Binding the Mixed Surface of Escherichia coli YafX

How can a small protein cover exposed hydrophobic side chains while satisfying the charges scattered among them? This site on YafX, an uncharacterized Escherichia coli protein, posed that problem for a 64-residue minibinder. Burying nonpolar surface is favorable, but taking water from a charged group is costly unless a polar partner replaces it.

Target sequence: MTTQTQHDLAPANQPEFELTVTPVPDEQRIDFWPQYFGAIPQWLLLEPHIFAWMDRFCEGYSGGIWSFYTLSNGGAFMSPEPDNDETWRLFNCLNGNDAQMSAEAAGIAVCLIAYSHHACRTECDAMTAHYYRLREYAMQHPEAHAILRIID

Starting binder sequence: MKKKNRKFTKKQKKLIKIFRKAQKGVYKDWSDDEVYDEAKEFFEENYGSPPKDPIQSFYVRILE

Co-folded model of the target and the binder:
Amino acid sequence: MTTQTQHDLAPANQPEFELTVTPVPDEQRIDFWPQYFGAIPQWLLLEPHIFAWMDRFCEGYSGGIWSFYTLSNGGAFMSPEPDNDETWRLFNCLNGNDAQMSAEAAGIAVCLIAYSHHACRTECDAMTAHYYRLREYAMQHPEAHAILRIID
Amino acid sequence: MKKKNRKFTKKQKKLIKIFRKAQKGVYKDWSDDEVYDEAKEFFEENYGSPPKDPIQSFYVRILE
């Protein structure tokens, strides 16, 4: 089987920490949603739905700056920008689970929930693909256990 | 009734283009004025007014 096994084909054949996370520069933020999600029906609802899930699951959440990220597997997400090392408590009232986590992990969790609900609503393969790409990163994240408790 | 041919800023023109594309032809026969007003209503309804995350919201960044 040909796998692009040349010496410059490292990411796909590296089982350990194979995903890279790249911040989206400020000048490209206006294009983030249409560029990475624009083929998905009703993608304009993704950002406000993610904010709503965070507000619902994190009682102390009062807004703030979020950063946008892309993943080497083609995924994309956003998460709150942390001011310090404080952890956030999320409580998923739908499954009864709570967990403490960093702001980045919290963003991943609520994006996964929003992506899953949007995929079900639209039956769109592209949205489902974004869900699984982000889930792949979540599973290798140091806080995978906390994320999984919230999205379960 | 309309004040036809509103002059839109570069960011507002971008909003109109993005919103038309996102709605996949629903607004193909609408003027830019009508699309802009519809986009504002859509975002106000879905982000709240005022939005809790005003600096980061895609909607606010386009309108400002």

All structures and outcomes here were computed, and none was checked by experiment. Each candidate added mutations to the best design so far, which was replaced only by a higher-ranking binder.

Candidate 1 carried N46->W + Y47->F. Binder N46 had touched target L45 and P48, while Y47 lay against target E47, P48 and F51 and hydrogen-bonded to E47. The variant was predicted to engage the target less strongly than the starting design. The tryptophan added target H49, but the phenylalanine lost E47, suggesting that the missing hydroxyl outweighed the extra packing.

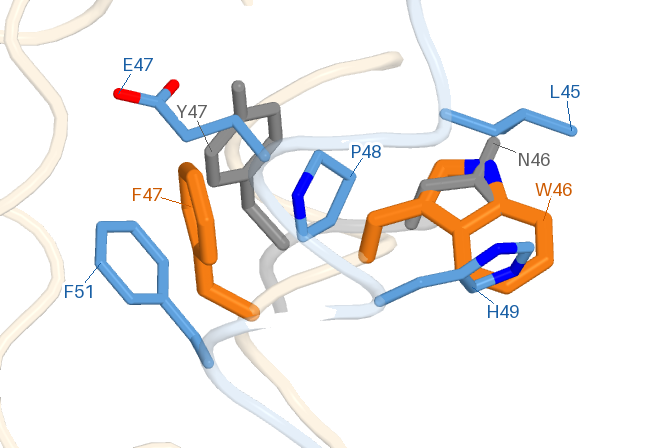
N46->W + Y47->F is shown with target L45, E47, P48, H49 and F51 (old side chains gray, new ones orange, target residues blue). Here and below, any dashes link polar atoms that lie close in one sampled model; the text goes by what most predictions agree on, which may be fewer bonds.

Candidate 2 carried F43->N + Y47->R, replacing aromatic rings that met target L44 and the E47 region, respectively. The model showed a large loss in affinity. No reliable binding pose emerged, perhaps because polar replacements suited this mostly nonpolar patch poorly.

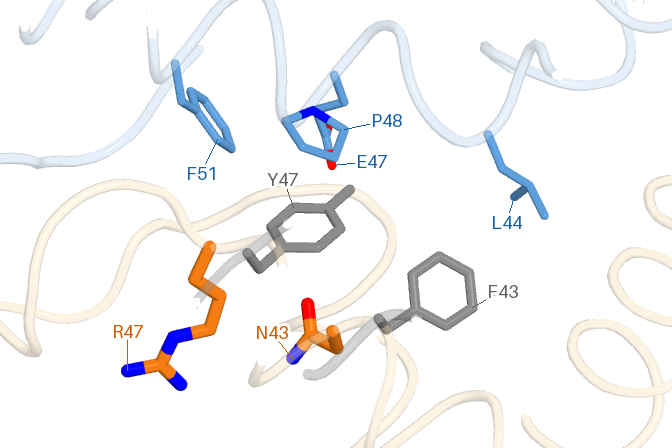
F43->N + Y47->R is shown with target L44, E47, P48 and F51.

Candidate 3 carried K14->Y + F58->N. Both original residues touched target I30; the lysine also formed a salt bridge with D31, and the phenylalanine met W33. Predicted binding was probably less avid. The tyrosine hydrogen-bonded to target D31 and the asparagine to the R29 backbone, which may not have repaid the lost charge pair and aromatic packing.

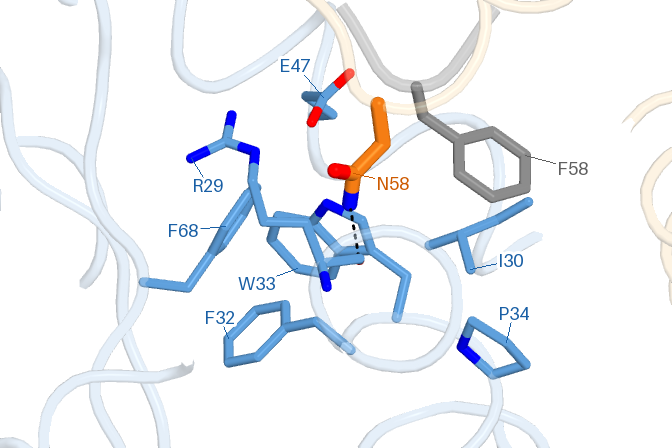
F58->N is shown with target residues including R29, I30, W33 and F68.

Candidate 4 carried D53->M + S57->D in a binder loop, where D53 rested on target F51 and S57 grazed E47 and F51. The binder was expected to bind far less avidly. It could not be placed confidently; repulsion between the new aspartate and target E47 was one possible cause.

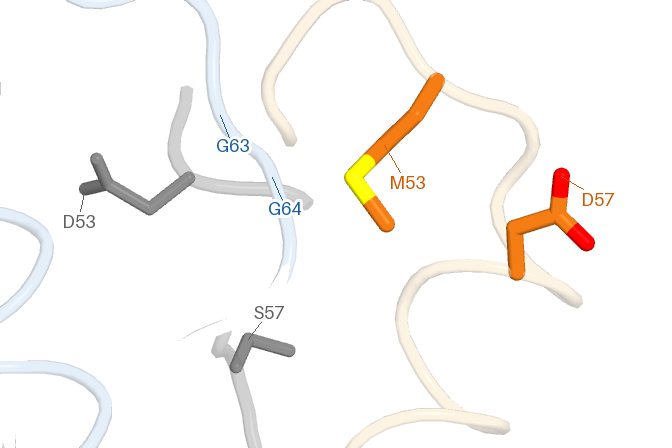
D53->M + S57->D is shown with target G63 and G64, the old binder overlaid on the new pose.

Candidate 5 carried N46->A + Y47->V + R61->H. The first two positions covered target L45, E47, P48 and F51, while binder R61 sat near the like charge of target R29. In silico, this looked like a large downgrade. The pose was uncertain, and shortening two contacting side chains plausibly cost more than any relief of repulsion.

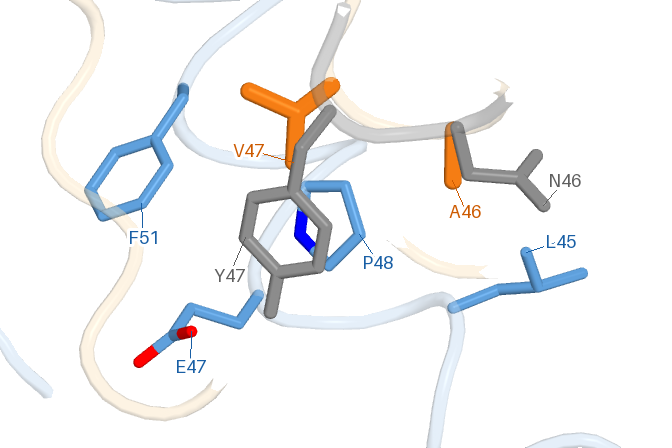
N46->A + Y47->V is shown with target L45, E47, P48 and F51.

Candidate 6 carried K14->F + Q56->W. The lysine had paired with target D31, and the glutamine had hydrogen-bonded to target R29 while touching I65 and W66. The pair greatly diminished predicted binding. No dependable complex resulted, possibly because bulky rings could not replace those polar interactions.

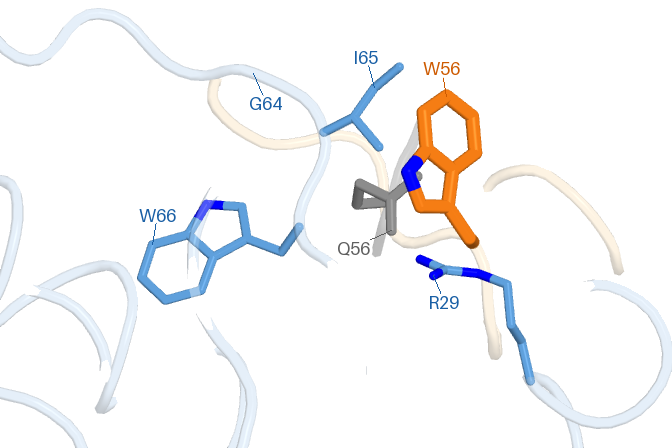
Q56->W is shown with target R29, G64, I65 and W66.

Candidate 7 carried D53->S + S57->M + F58->R. The loop positions had bordered target F51, and binder F58 had covered target I30 and W33. Modelled engagement was far weaker. Its geometry was unresolved, although a charge in place of hydrophobic packing was a plausible liability.

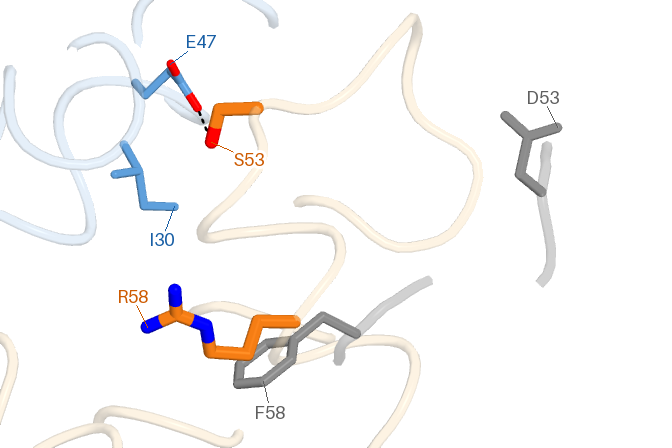
D53->S + F58->R is shown with target I30 and E47, the old binder overlaid on the new pose.

Candidate 8 carried K11->L + P50->L + I55->S, all at positions without steady target contact. It showed a large gain in predicted affinity and became the best design so far. Of the new residues, only L11 reached the target, at I30. Elsewhere, binder Q56 gained target F51 and a hydrogen bond to Y61, and binder Y59 gained I30. The loop may have settled differently, but no single mutation could be credited.

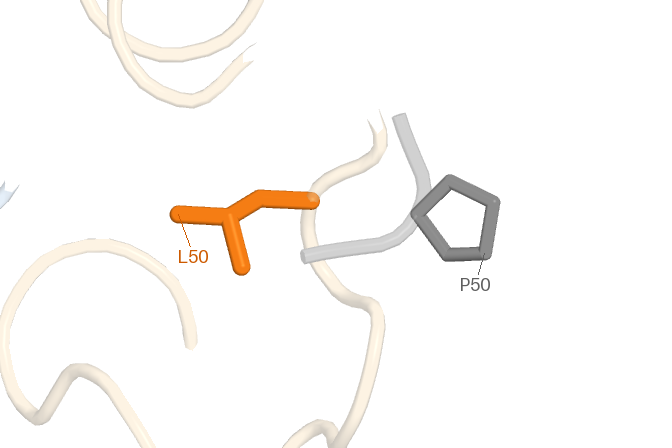
P50->L is shown, with no target residue close enough to draw.

Candidate 9 carried I18->F + S57->H. Binder I18 had nestled against target I30, P34 and W43, and S57 now hydrogen-bonded to target E47. The variant was predicted to bind far less avidly. It lacked a trustworthy pose, suggesting that one or both rings crowded the interface.

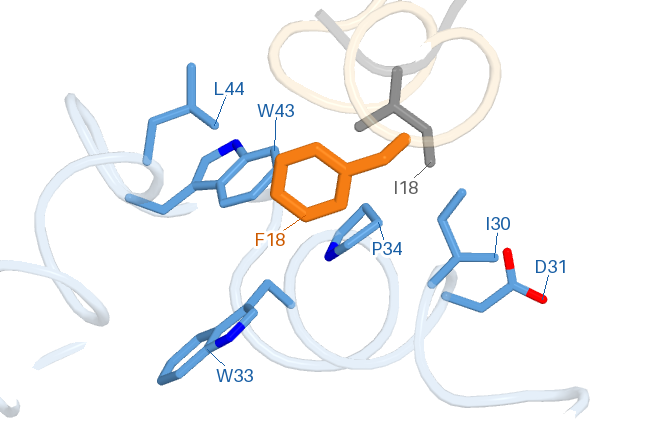
I18->F is shown with target residues including I30, P34 and W43.

Candidate 10 carried K17->E + F58->L. The lysine had no lasting target contact, and the phenylalanine lay on target R29 and I30. The binder was expected to bind much as before, and the pair was not kept. Leucine preserved both contacts, so an aromatic ring seemed unnecessary there.

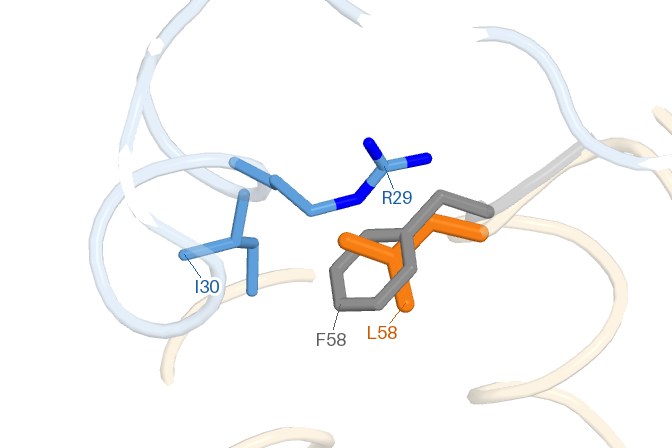
F58->L is shown with target R29 and I30.

Candidate 11 carried F42->I + Y59->V. Binder F42 had covered target L44 and L45, while Y59 met target I30 and W33 and hydrogen-bonded to the I30 backbone. Computationally, this was a large downgrade. No convincing pose remained; the shorter, branched side chains may have been unable to reach the same surfaces.

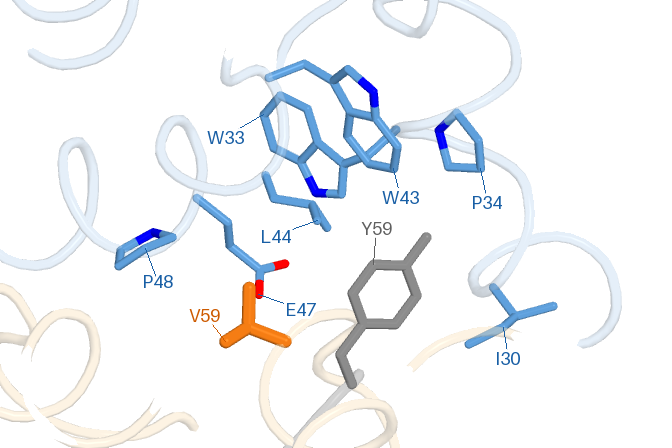
Y59->V is shown with target residues including I30 and W33.

Candidate 12 carried L15->M + Y47->L + D53->V. Binder L15 had grazed target I30, Y47 had hydrogen-bonded to target E47, and D53 no longer made steady contact. Against the best design so far, predicted binding was greatly diminished. The methionine and valine only brushed the target, while the leucine kept target P48 and F51 but lost E47, again hinting that the tyrosine hydroxyl mattered.

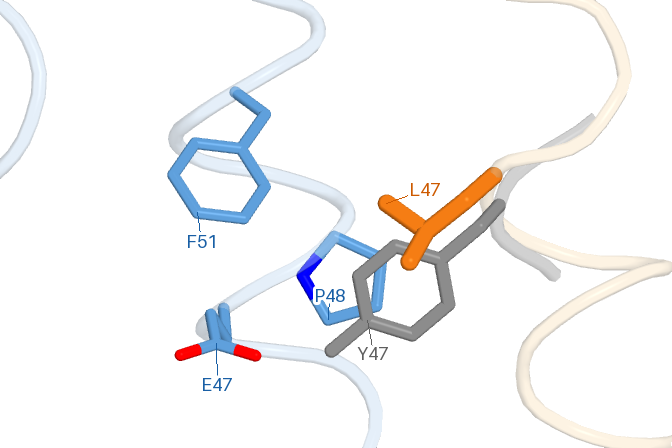
Y47->L is shown with target E47, P48 and F51.

Candidate 13 carried K21->E + N46->Y + S49->D. Of these, only N46 had steady partners, target L45 and P48. In the model, the variant engaged the target about as strongly as the best design so far, which stayed in place. Tyrosine kept the same partners and neither acid found one, consistent with the unchanged ranking.

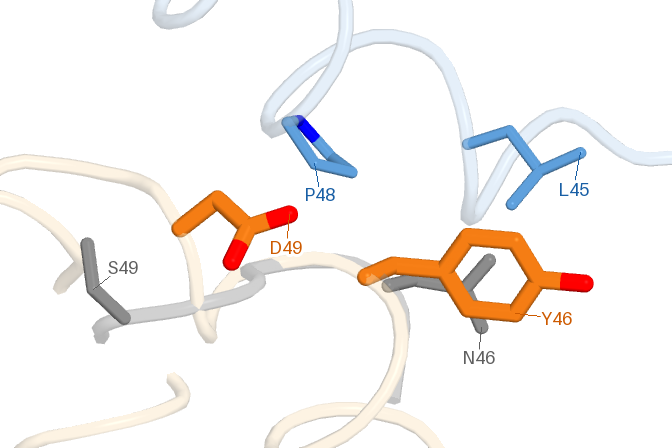
N46->Y + S49->D is shown with target L45 and P48.

Candidate 14 carried L11->Y + I18->P. Both original residues touched target I30, and the isoleucine also met P34 and W43. Predicted affinity fell sharply. The binder had no reliable placement, perhaps because proline, which lacks a backbone NH, disturbed its first helix.

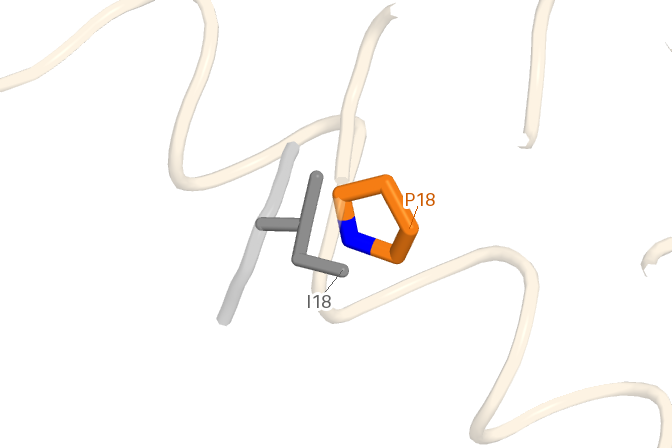
I18->P is shown with the old binder overlaid on the new pose and no target residue close enough to draw.

Candidate 15 carried K28->P + F58->L, changing a loop residue without steady target contact and the ring on target R29 and I30. It was predicted to bind about as well as the best design so far and was not retained. Leucine again held both contacts, and the proline, which gained none, appeared tolerated.

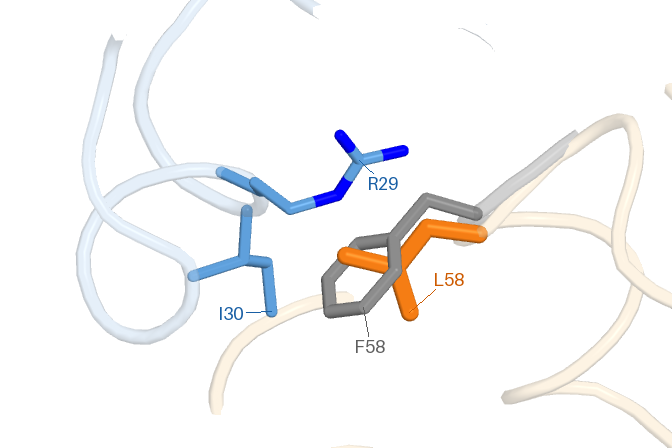
F58->L is shown beside target R29 and I30.

Candidate 16 carried Q23->M + F58->L. The glutamine had skimmed target L44, and the phenylalanine had rested on R29 and I30. Expected to bind slightly more avidly, this became the best design so far. Both positions kept their contacts, and binder F43 regained target L44, lost in candidate 8. The earlier ties with F58->L pointed tentatively to methionine, although its contacts did not explain the gain.

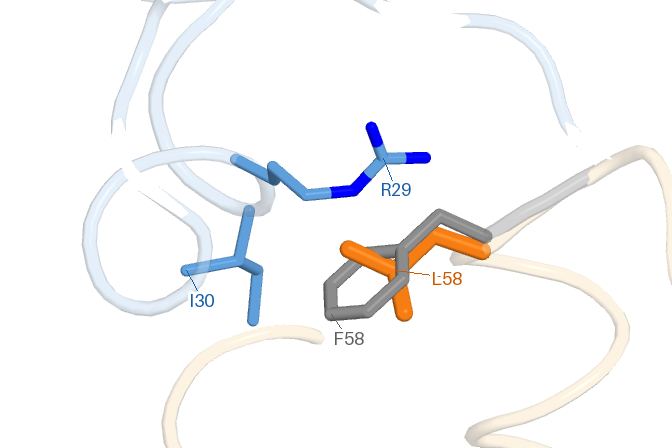
F58->L is shown against target R29 and I30.

Candidate 17 carried L50->W + Q56->I. Binder L50 by now touched target F51 and A52, while Q56 met target F51 and G64 and hydrogen-bonded to Y61. In silico, this looked like a downgrade. Tryptophan kept only F51, and isoleucine made no steady contact, suggesting that binder position 56 needed reach and a polar tip.

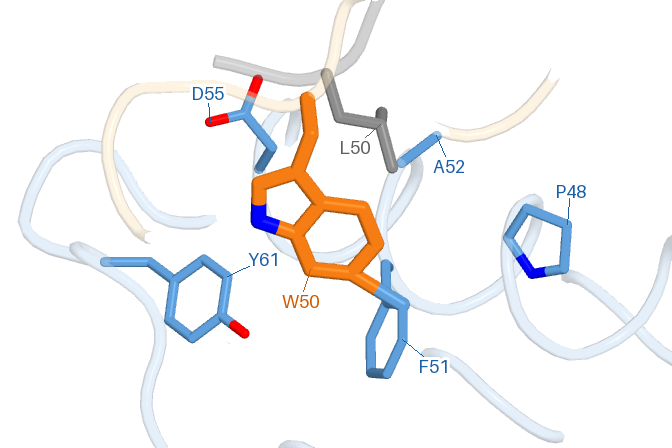
L50->W is shown with target P48, F51, A52, D55 and Y61.

Candidate 18 carried P51->L + Q56->R. The proline had touched target D55, and the glutamine target F51, Y61 and G64. The pair conferred slightly improved predicted binding and was kept. Leucine covered target P48, F51 and A52, while arginine lay along target F51, Y61, G63 and W66 and formed a salt bridge with D55. Either mutation could have supplied the gain.

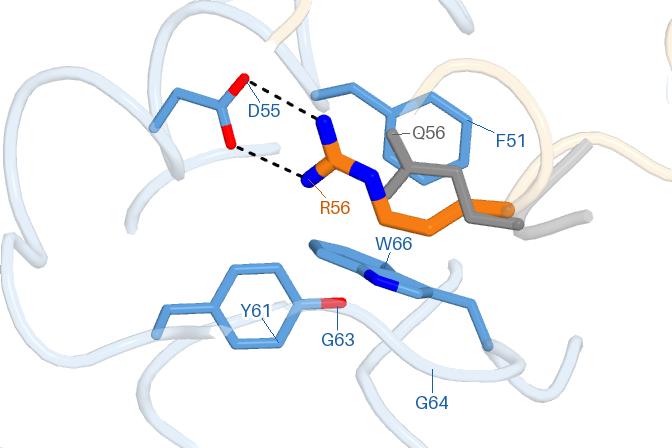
Q56->R is shown with target F51, D55, Y61, G63, G64 and W66.

The best design overall was candidate 18, carrying K11->L + Q23->M + P50->L + P51->L + I55->S + Q56->R + F58->L. Its interface was modelled with confidence, and its predicted binding ranked far above that of the start.

Final binder sequence: MKKKNRKFTKLQKKLIKIFRKAMKGVYKDWSDDEVYDEAKEFFEENYGSLLKDPSRSLYVRILE

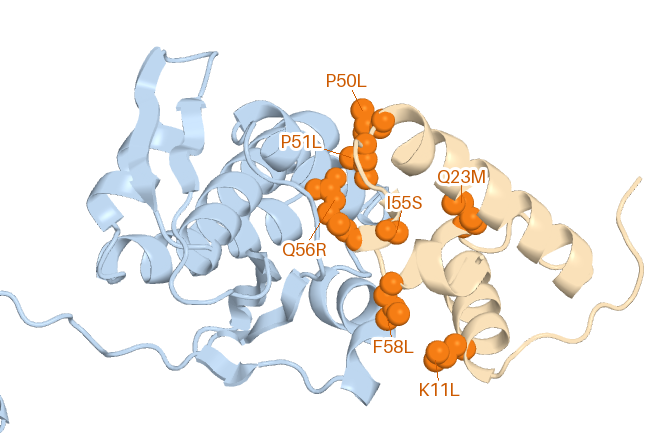
The final complex is shown with the target pale blue, the binder pale orange and side chains that differ from the start as orange spheres.

The predictions favored hydrophobic cover over three parts of the target. Binder I18, L58, Y59 and I62 surrounded target I30; binder F19, A22 and F42 covered the stretch from target W43 to L45; and binder Y47, L50 and L51 covered target P48, F51 and A52. Leucine or phenylalanine served at binder position 58, and asparagine or tyrosine at 46.

They also favored polar partners for the target's acids: binder K14 for D31, the hydroxyl-bearing Y47 and S57 for E47, and a long, flexible, polar residue at 56, where arginine reached D55. Designs fared worse when they replaced binder Y47, put a ring or proline at 18, shortened 42 and 59, made 58 polar, replaced the small serine at 57, or put tryptophan or isoleucine at 56. Because every candidate combined mutations, these preferences for individual positions remained inferences.